Changes to a minibinder against a pyrroline-5-carboxylate reductase family protein

The binder covers an exposed strand of its target, the hydrophobic face of the neighbouring helices, and nearby acidic loops. The target is a pyrroline-5-carboxylate reductase family protein from Mycobacteriales, and the sequence used may be a single domain of it.

Target: MTRIAIIGGGKIGEALISGLLQAGHAIRDLVVAEQYQPRAEELIAEYSIRVSTIADAAEGADVIVVAVKPNDVESALTELAKVDLDGDLEQLIVS

Starting binder, 68 residues: NSYYRSGNWAVFSREFPTVKNGKPRYGYLIVVAFDEDNEDELDEAAEVVIKEIEKAERRLIELRKAAQ

Computed backbone of the complex, before any changes:
């Protein structure tokens, strides 16, 4: 089954969680990385979604979705580039 | 690979090769930059991204079958 990591738990991240569930994805296949703990707790309470670090979410994922504000894109991609996925992800991010 | 842009938000997707359990594999990176001040476009942006996710899922299935 396809594992999906959602980096960012803001409004767009939540809309993706809700929309994927409505499209028939199982909650067990989703994980969100959200560093603001009160927001992470809101998402857990509403959806029972797993919350993790960017690194832990990315290591288990087939599809990585960075869903953040424009000002946060560079920092999210920088953290993601540190993850050893044994592939070209770091090269893709720096190019 | 794909790119989509609407005035105040954009979506970018790329596949990348990787290895899982010692086997060659592809992953997908999708980036959506969305300013929450544009709340009236939220549902449209989410719909575009979900379609990109489902396209990536179909491609992964095809790649797995080709590797068998």
């Amino acid at each position: 089954m396809t594992r999906i990591a959602i980096i960012g738990g803001g409004k767009i991240g939540e809309a993706l969680i809700s929309g994927l569930l409505q499209a028939g994805h199982a909650i067990r296949d989703l994980v969100v990385a959200e560093q603001y703990q009160p927001r992470a707790e809101e998402l857990i309470a509403e959806y029972s979604i797993r919350v993790s670090t960017i690194a832990d979410a990315a290591e288990g994922a087939d599809v990585i979705v960075v869903a953040v504000k424009p000002n946060d894109v560079e920092s999210a991609l920088t953290e993601l580039a540190k993850v050893d996925l044994d592939g070209d992800l770091e090269q893709l991010i720096v190019s | 690979n794909s790119y989509y842009r609407s005035g105040n938000w954009a979506v970018f997707s790329r596949e990348f090769p990787t290895v899982k359990n010692g086997k060659p594999r592809y992953g997908y990176l999708i980036v959506v930059a969305f300013d929450e001040d544009n709340e009236d476009e939220l549902d449209e942006a989410a719909e575009v991204v979900i379609k990109e996710i489902e396209k990536a899922e179909r491609r992964l299935i095809e790649l797995r079958k080709a590797a068998q």

The binder's third strand pairs with the target backbone from Asp62 to Val68, its second strand runs beside target residues Leu85 to Leu92, and its helix lies across target Ile12, Leu16 and Leu20. All structures and outcomes here are computed predictions, and none has been confirmed by experiment. Each mutant is made from, and compared with, the best binder so far, called the reference.

1. Changing valine 19 to isoleucine leaves the ranking about where it was. Val19, on the binder's second strand, rests against target Asp86, and the longer isoleucine only grazes that residue and Leu85. The starting design remains the reference.

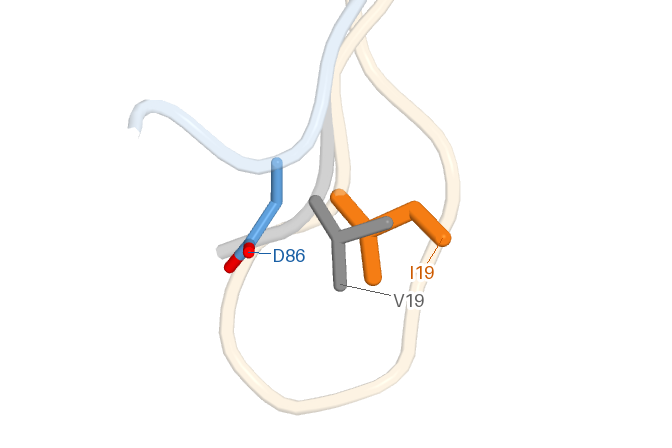
Valine 19 to isoleucine near target Asp86, with the old side chain gray, the new one orange and target residues blue. Each close-up shows one of several predicted models, with close polar atoms joined by dashes; only those that persist from model to model count as bonds in the text.

2. Four changes together, arginine 14 to glutamate, valine 19 to isoleucine, leucine 42 to valine and glutamate 57 to alanine, rank level with the reference. Binder positions 14 and 19 still meet target Leu92 and Asp86. In the helix, Val42 keeps target Ile12 but no longer reaches Lys11 or Ala15, while Ala57 gives up target His25, which bonds to binder Glu54 instead. Binder Val32 also loses contacts, so the model shows more loss than the outcome suggests. Nothing is carried forward.

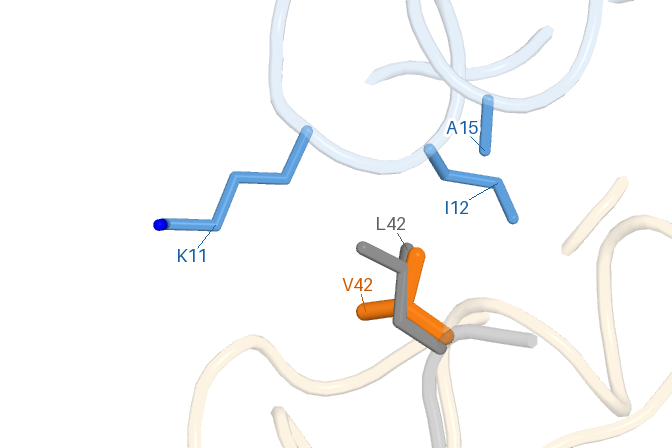
Leucine 42 to valine, with target Lys11, Ile12 and Ala15.

3. Glutamate 57 to methionine has no appreciable effect on predicted affinity. Methionine covers target Thr2 and His25 as glutamate does, but loses the hydrogen bond to the histidine. Binder Glu54 again supplies one, which may compensate. The reference stands.

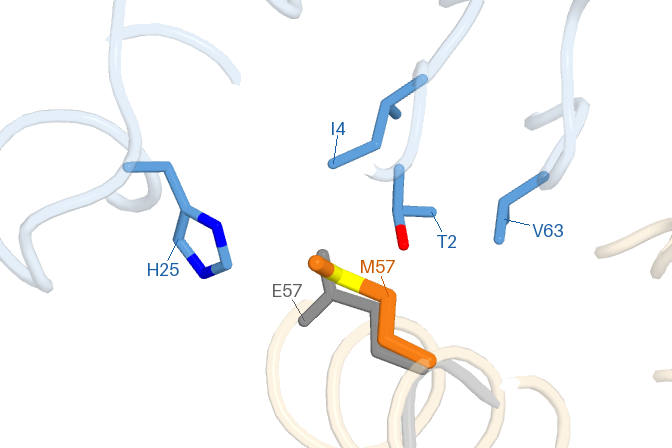
Glutamate 57 to methionine, with target Thr2, Ile4, His25 and Val63.

4. Proline 17 to threonine is expected to enhance affinity. Proline, in the binder's second strand, simply leans against target Asp88, whereas threonine hydrogen-bonds to it, backbone to backbone and from backbone to side chain. Proline has no amide hydrogen to donate, so freeing that group probably lets the strand fasten to the target loop. Elsewhere, binder Arg25 reaches the backbone of target Ala61, and binder Lys20 loses its salt bridge to target Asp62. This mutant becomes the reference.

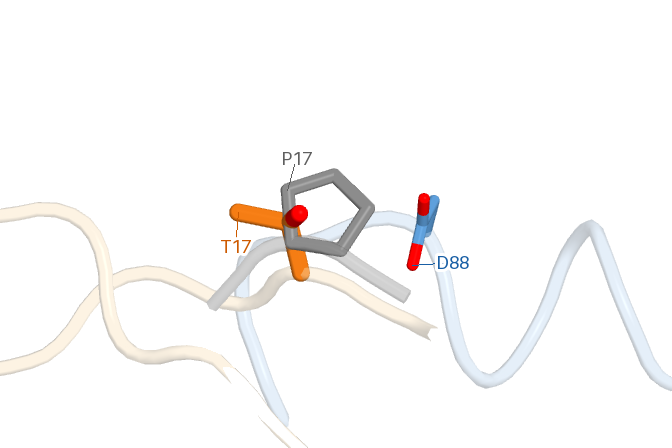
Proline 17 to threonine beside target Asp88.

5. With threonine 18 to valine, the ranking is essentially unchanged. In the new reference, binder Thr18 only brushes target Leu85 and Gly87, and valine makes no lasting contact. There seems to be little for the hydroxyl to contribute, and the change is not kept.

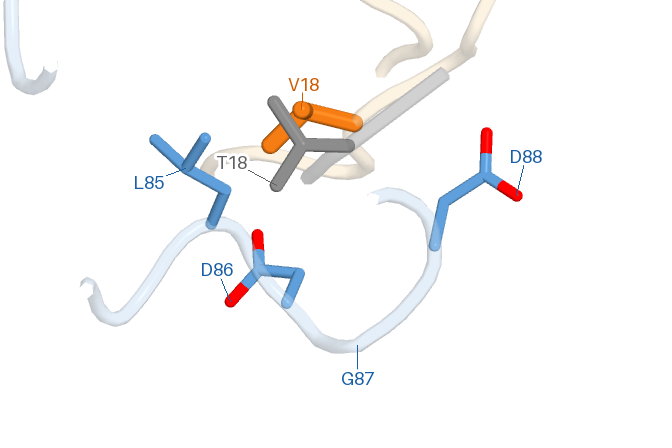
Threonine 18 to valine, with target residues Leu85 to Asp88.

6. A mutant combining threonine 18 to serine, valine 19 to isoleucine, valine 31 to isoleucine and glutamate 57 to alanine is neither superior nor inferior by the score. Binder Ser18 bonds to the backbone of target Asp84 and meets Leu85, while Ile31, on the third strand, finds only the same target Val66 as before. Binder Ala57 loses target His25, Ile19 slips off target Asp86, and Val32 loses its backbone bond to target Val68. Gains and losses may cancel, and the reference is retained.

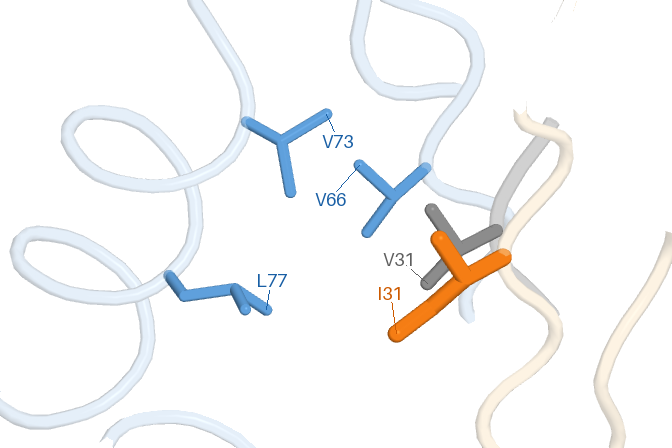
Valine 31 to isoleucine, with target Val66, Val73 and Leu77.

7. Arginine 14 to isoleucine ranks alongside the reference and is set aside. Both side chains lie against target Leu92 from the binder's second strand, as glutamate does in mutant 2. That contact apparently needs only some aliphatic carbon, whatever the charge.

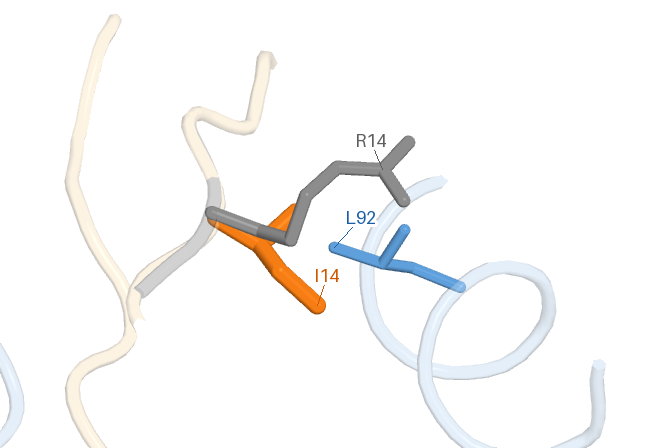
Arginine 14 to isoleucine against target Leu92.

8. Predicted affinity holds steady with arginine 25 to valine. The binder's third strand loses its hydrogen bond to the backbone of target Ala61, and valine has no stable partner. Binder Thr18 settles against target Leu85, so the loss is either minor or offset. The reference stays.

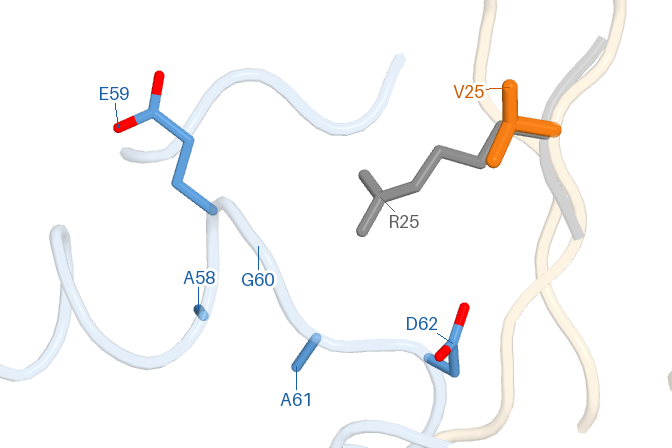
Arginine 25 to valine, with target residues Ala58 to Asp62.

9. Valine 19 to isoleucine, now alongside Thr17, makes no real difference to the ranking. Valine touches target Asp86, but isoleucine holds no consistent contact. An acidic loop presumably offers little to an extra methyl group, and valine is kept.

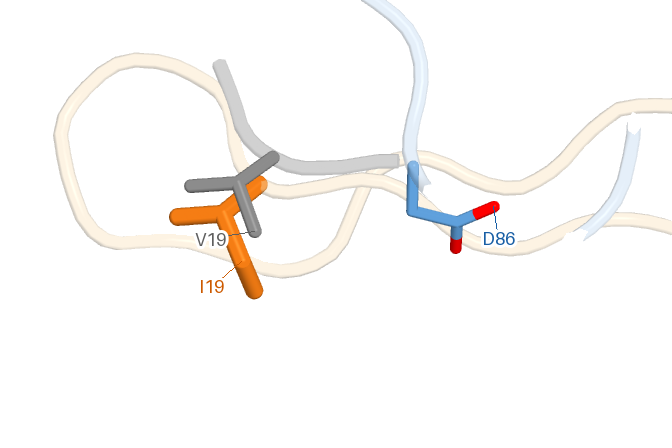
Valine 19 to isoleucine near target Asp86.

10. Arginine 25 to alanine comes out even by the score. The bond to target Ala61 disappears again, while binder Thr17 engages target Asp88 more fully. With both valine and alanine tolerated, Arg25 looks dispensable in this reference, though neither replacement is adopted.

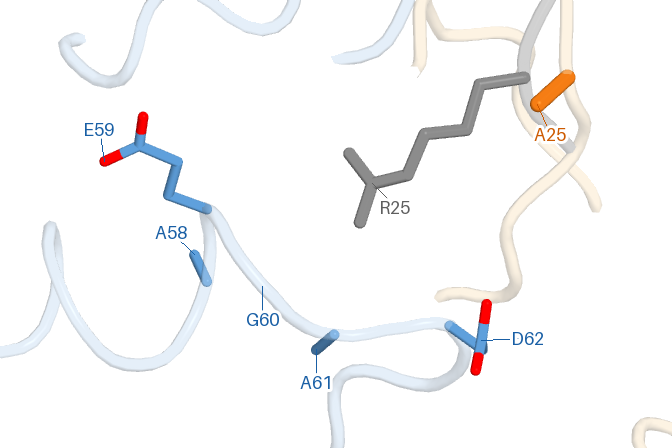
Arginine 25 to alanine, with target residues Ala58 to Asp62.

11. The combination of asparagine 8 to glycine, phenylalanine 12 to leucine, tyrosine 26 to histidine and glycine 27 to arginine ranks higher. Binder positions 8 and 12 have no persistent target contact before or after, and position 26 still only skims target Asp62. Binder Gly27 also skims Asp62, but Arg27 reaches from the third strand to hydrogen-bond with the backbone of target Ala58, Glu59 and Ala61. Arginine suits such a site, where a helix ends and leaves carbonyl oxygens exposed. Binder Arg25 also gains a salt bridge to target Asp62. These bonds are a plausible explanation, but no mutant separates the four changes, and all pass into the new reference.

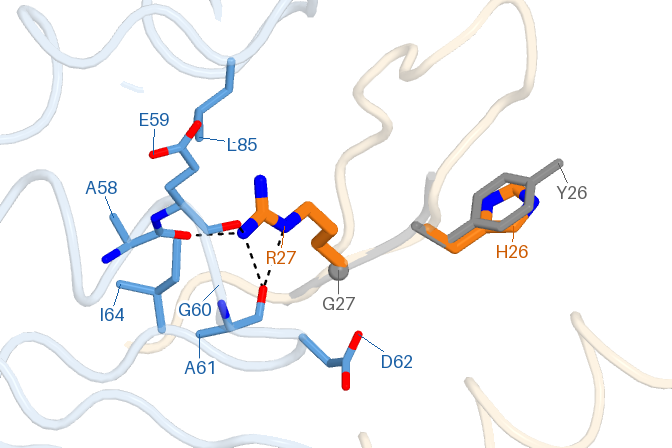
Glycine 27 to arginine and tyrosine 26 to histidine, with target residues Ala58 to Asp62, Ile64 and Leu85.

12. Together, tyrosine 28 to tryptophan, leucine 29 to arginine, glutamate 36 to lysine and glutamate 54 to glutamine are expected to reduce affinity sharply. Binder Trp28 preserves the strand pairing. Arg29, however, abandons target Ile64 and Leu92 for a salt bridge with Asp88, and the binder's second strand loses contacts with target Leu89 and Leu92, along with the backbone pairing of Thr17 to Asp88. Binder Lys36 releases target Lys11 and Lys69, as like charges would, and Gln54 leaves target His25. Vacating a hydrophobic site and reversing a favorable charge could both be costly, but their shares cannot be separated. The mutant is discarded.

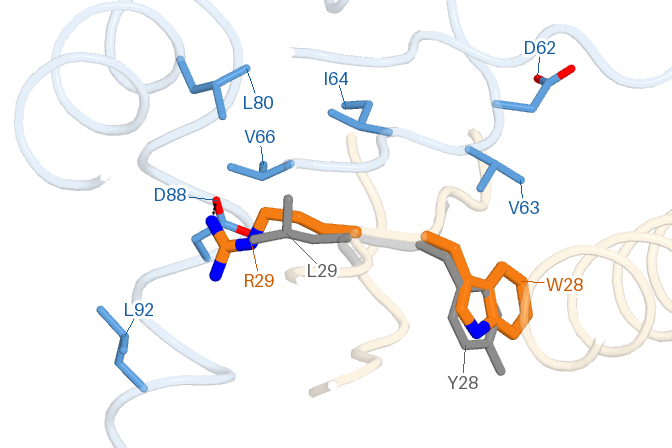
Leucine 29 to arginine and tyrosine 28 to tryptophan, with target Asp62, Val63, Ile64, Val66, Asp88 and Leu92.

13. Glutamate 57 to methionine ranks on a par with the present reference. As in mutant 3, methionine keeps the packing with target Thr2 and His25, and binder Glu54 takes over the hydrogen bond. Glutamate is retained.

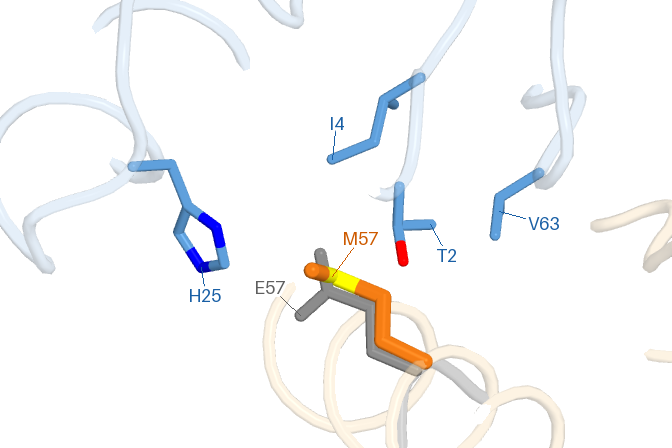
Glutamate 57 to methionine, with target Thr2, Ile4, His25 and Val63.

14. Valine 19 to isoleucine is again neutral by the score. Binder Val19 now shares a backbone hydrogen bond with target Asp86, which isoleucine trades for glancing contact with Leu85 and Asp86. Binder Arg25 also comes near the like-charged target Arg3. The contacts do not explain why neither shift registers, and the reference is unchanged.

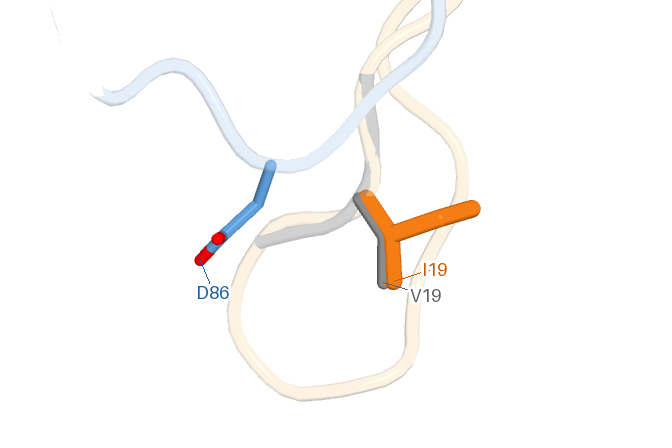
Valine 19 to isoleucine near target Asp86.

15. Leucine 29 to phenylalanine is inferior by the score. The ring keeps target Ile64 and Leu92 and adds Leu89, but binder Phe16 loses Leu89, and binder Thr17 and Val19 lose their backbone pairing with target Asp88 and Asp86. The larger side chain seems to wedge the target loop away from the second strand. Arginine here accompanies similar losses in mutant 12, suggesting that both size and hydrophobicity matter. Leucine stays.

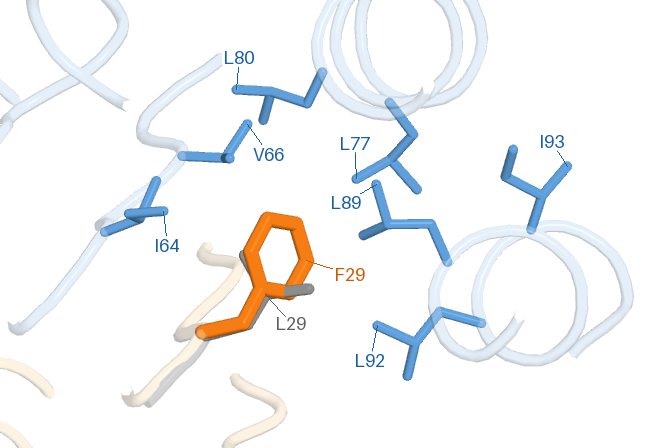
Leucine 29 to phenylalanine, with target Ile64, Val66, Leu77, Leu80, Leu89, Leu92 and Ile93.

16. Glutamate 54 to aspartate leaves predicted affinity much the same. From the binder's helix, glutamate lies against target His25, which the shorter aspartate no longer holds. This contact appears to be worth little, and the change is not adopted.

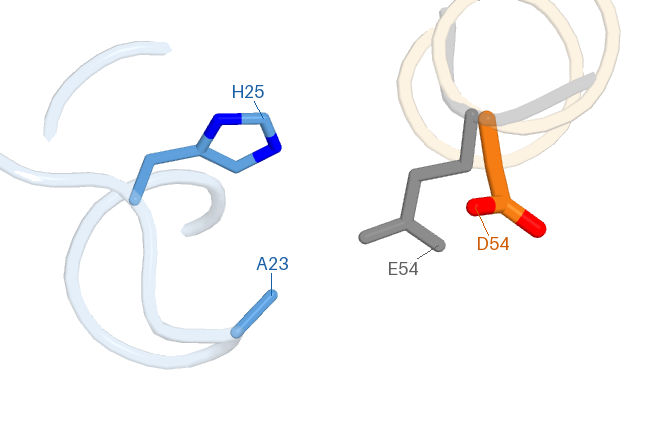
Glutamate 54 to aspartate, with target Ala23 and His25.

The best design is mutant 11, which ranks far higher than the start and has a confidently predicted interface. It carries proline 17 to threonine, asparagine 8 to glycine, phenylalanine 12 to leucine, tyrosine 26 to histidine and glycine 27 to arginine.

Final binder: NSYYRSGGWAVLSREFTTVKNGKPRHRYLIVVAFDEDNEDELDEAAEVVIKEIEKAERRLIELRKAAQ

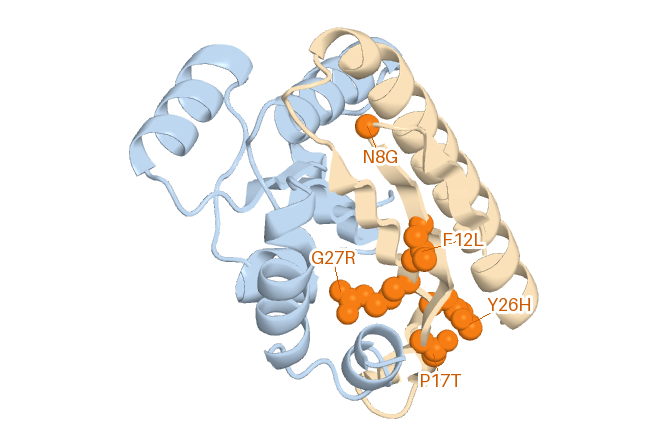
The final complex, with the target pale blue, the binder pale orange and side chains that differ from the start as orange spheres.

The predictions favor a binder that pairs with the target backbone from Asp62 to Val68 through positions 28, 30, 32 and 34. Hydrophobic helix residues at 42, 46, 49, 50 and 53 cover target Ile12, Ala15, Leu16 and Leu20, although most are untested here. Position 17 does better with a free backbone amide for target Asp88, and position 29 with a moderately sized aliphatic side chain against target Ile64 and Leu92.

Around this core, the best model places Arg27 at the carbonyls of target Ala58, Glu59 and Ala61, Arg25 and Arg64 by target Asp62, and Glu36 and Glu39 by target Lys11, though none is shown to be essential on its own. Binder positions 14, 18, 19, 54 and 57 tolerate the single changes tried. The predictions argue against proline at 17 and an aromatic ring at 29 and, less certainly, against a positive charge at 29 or 36.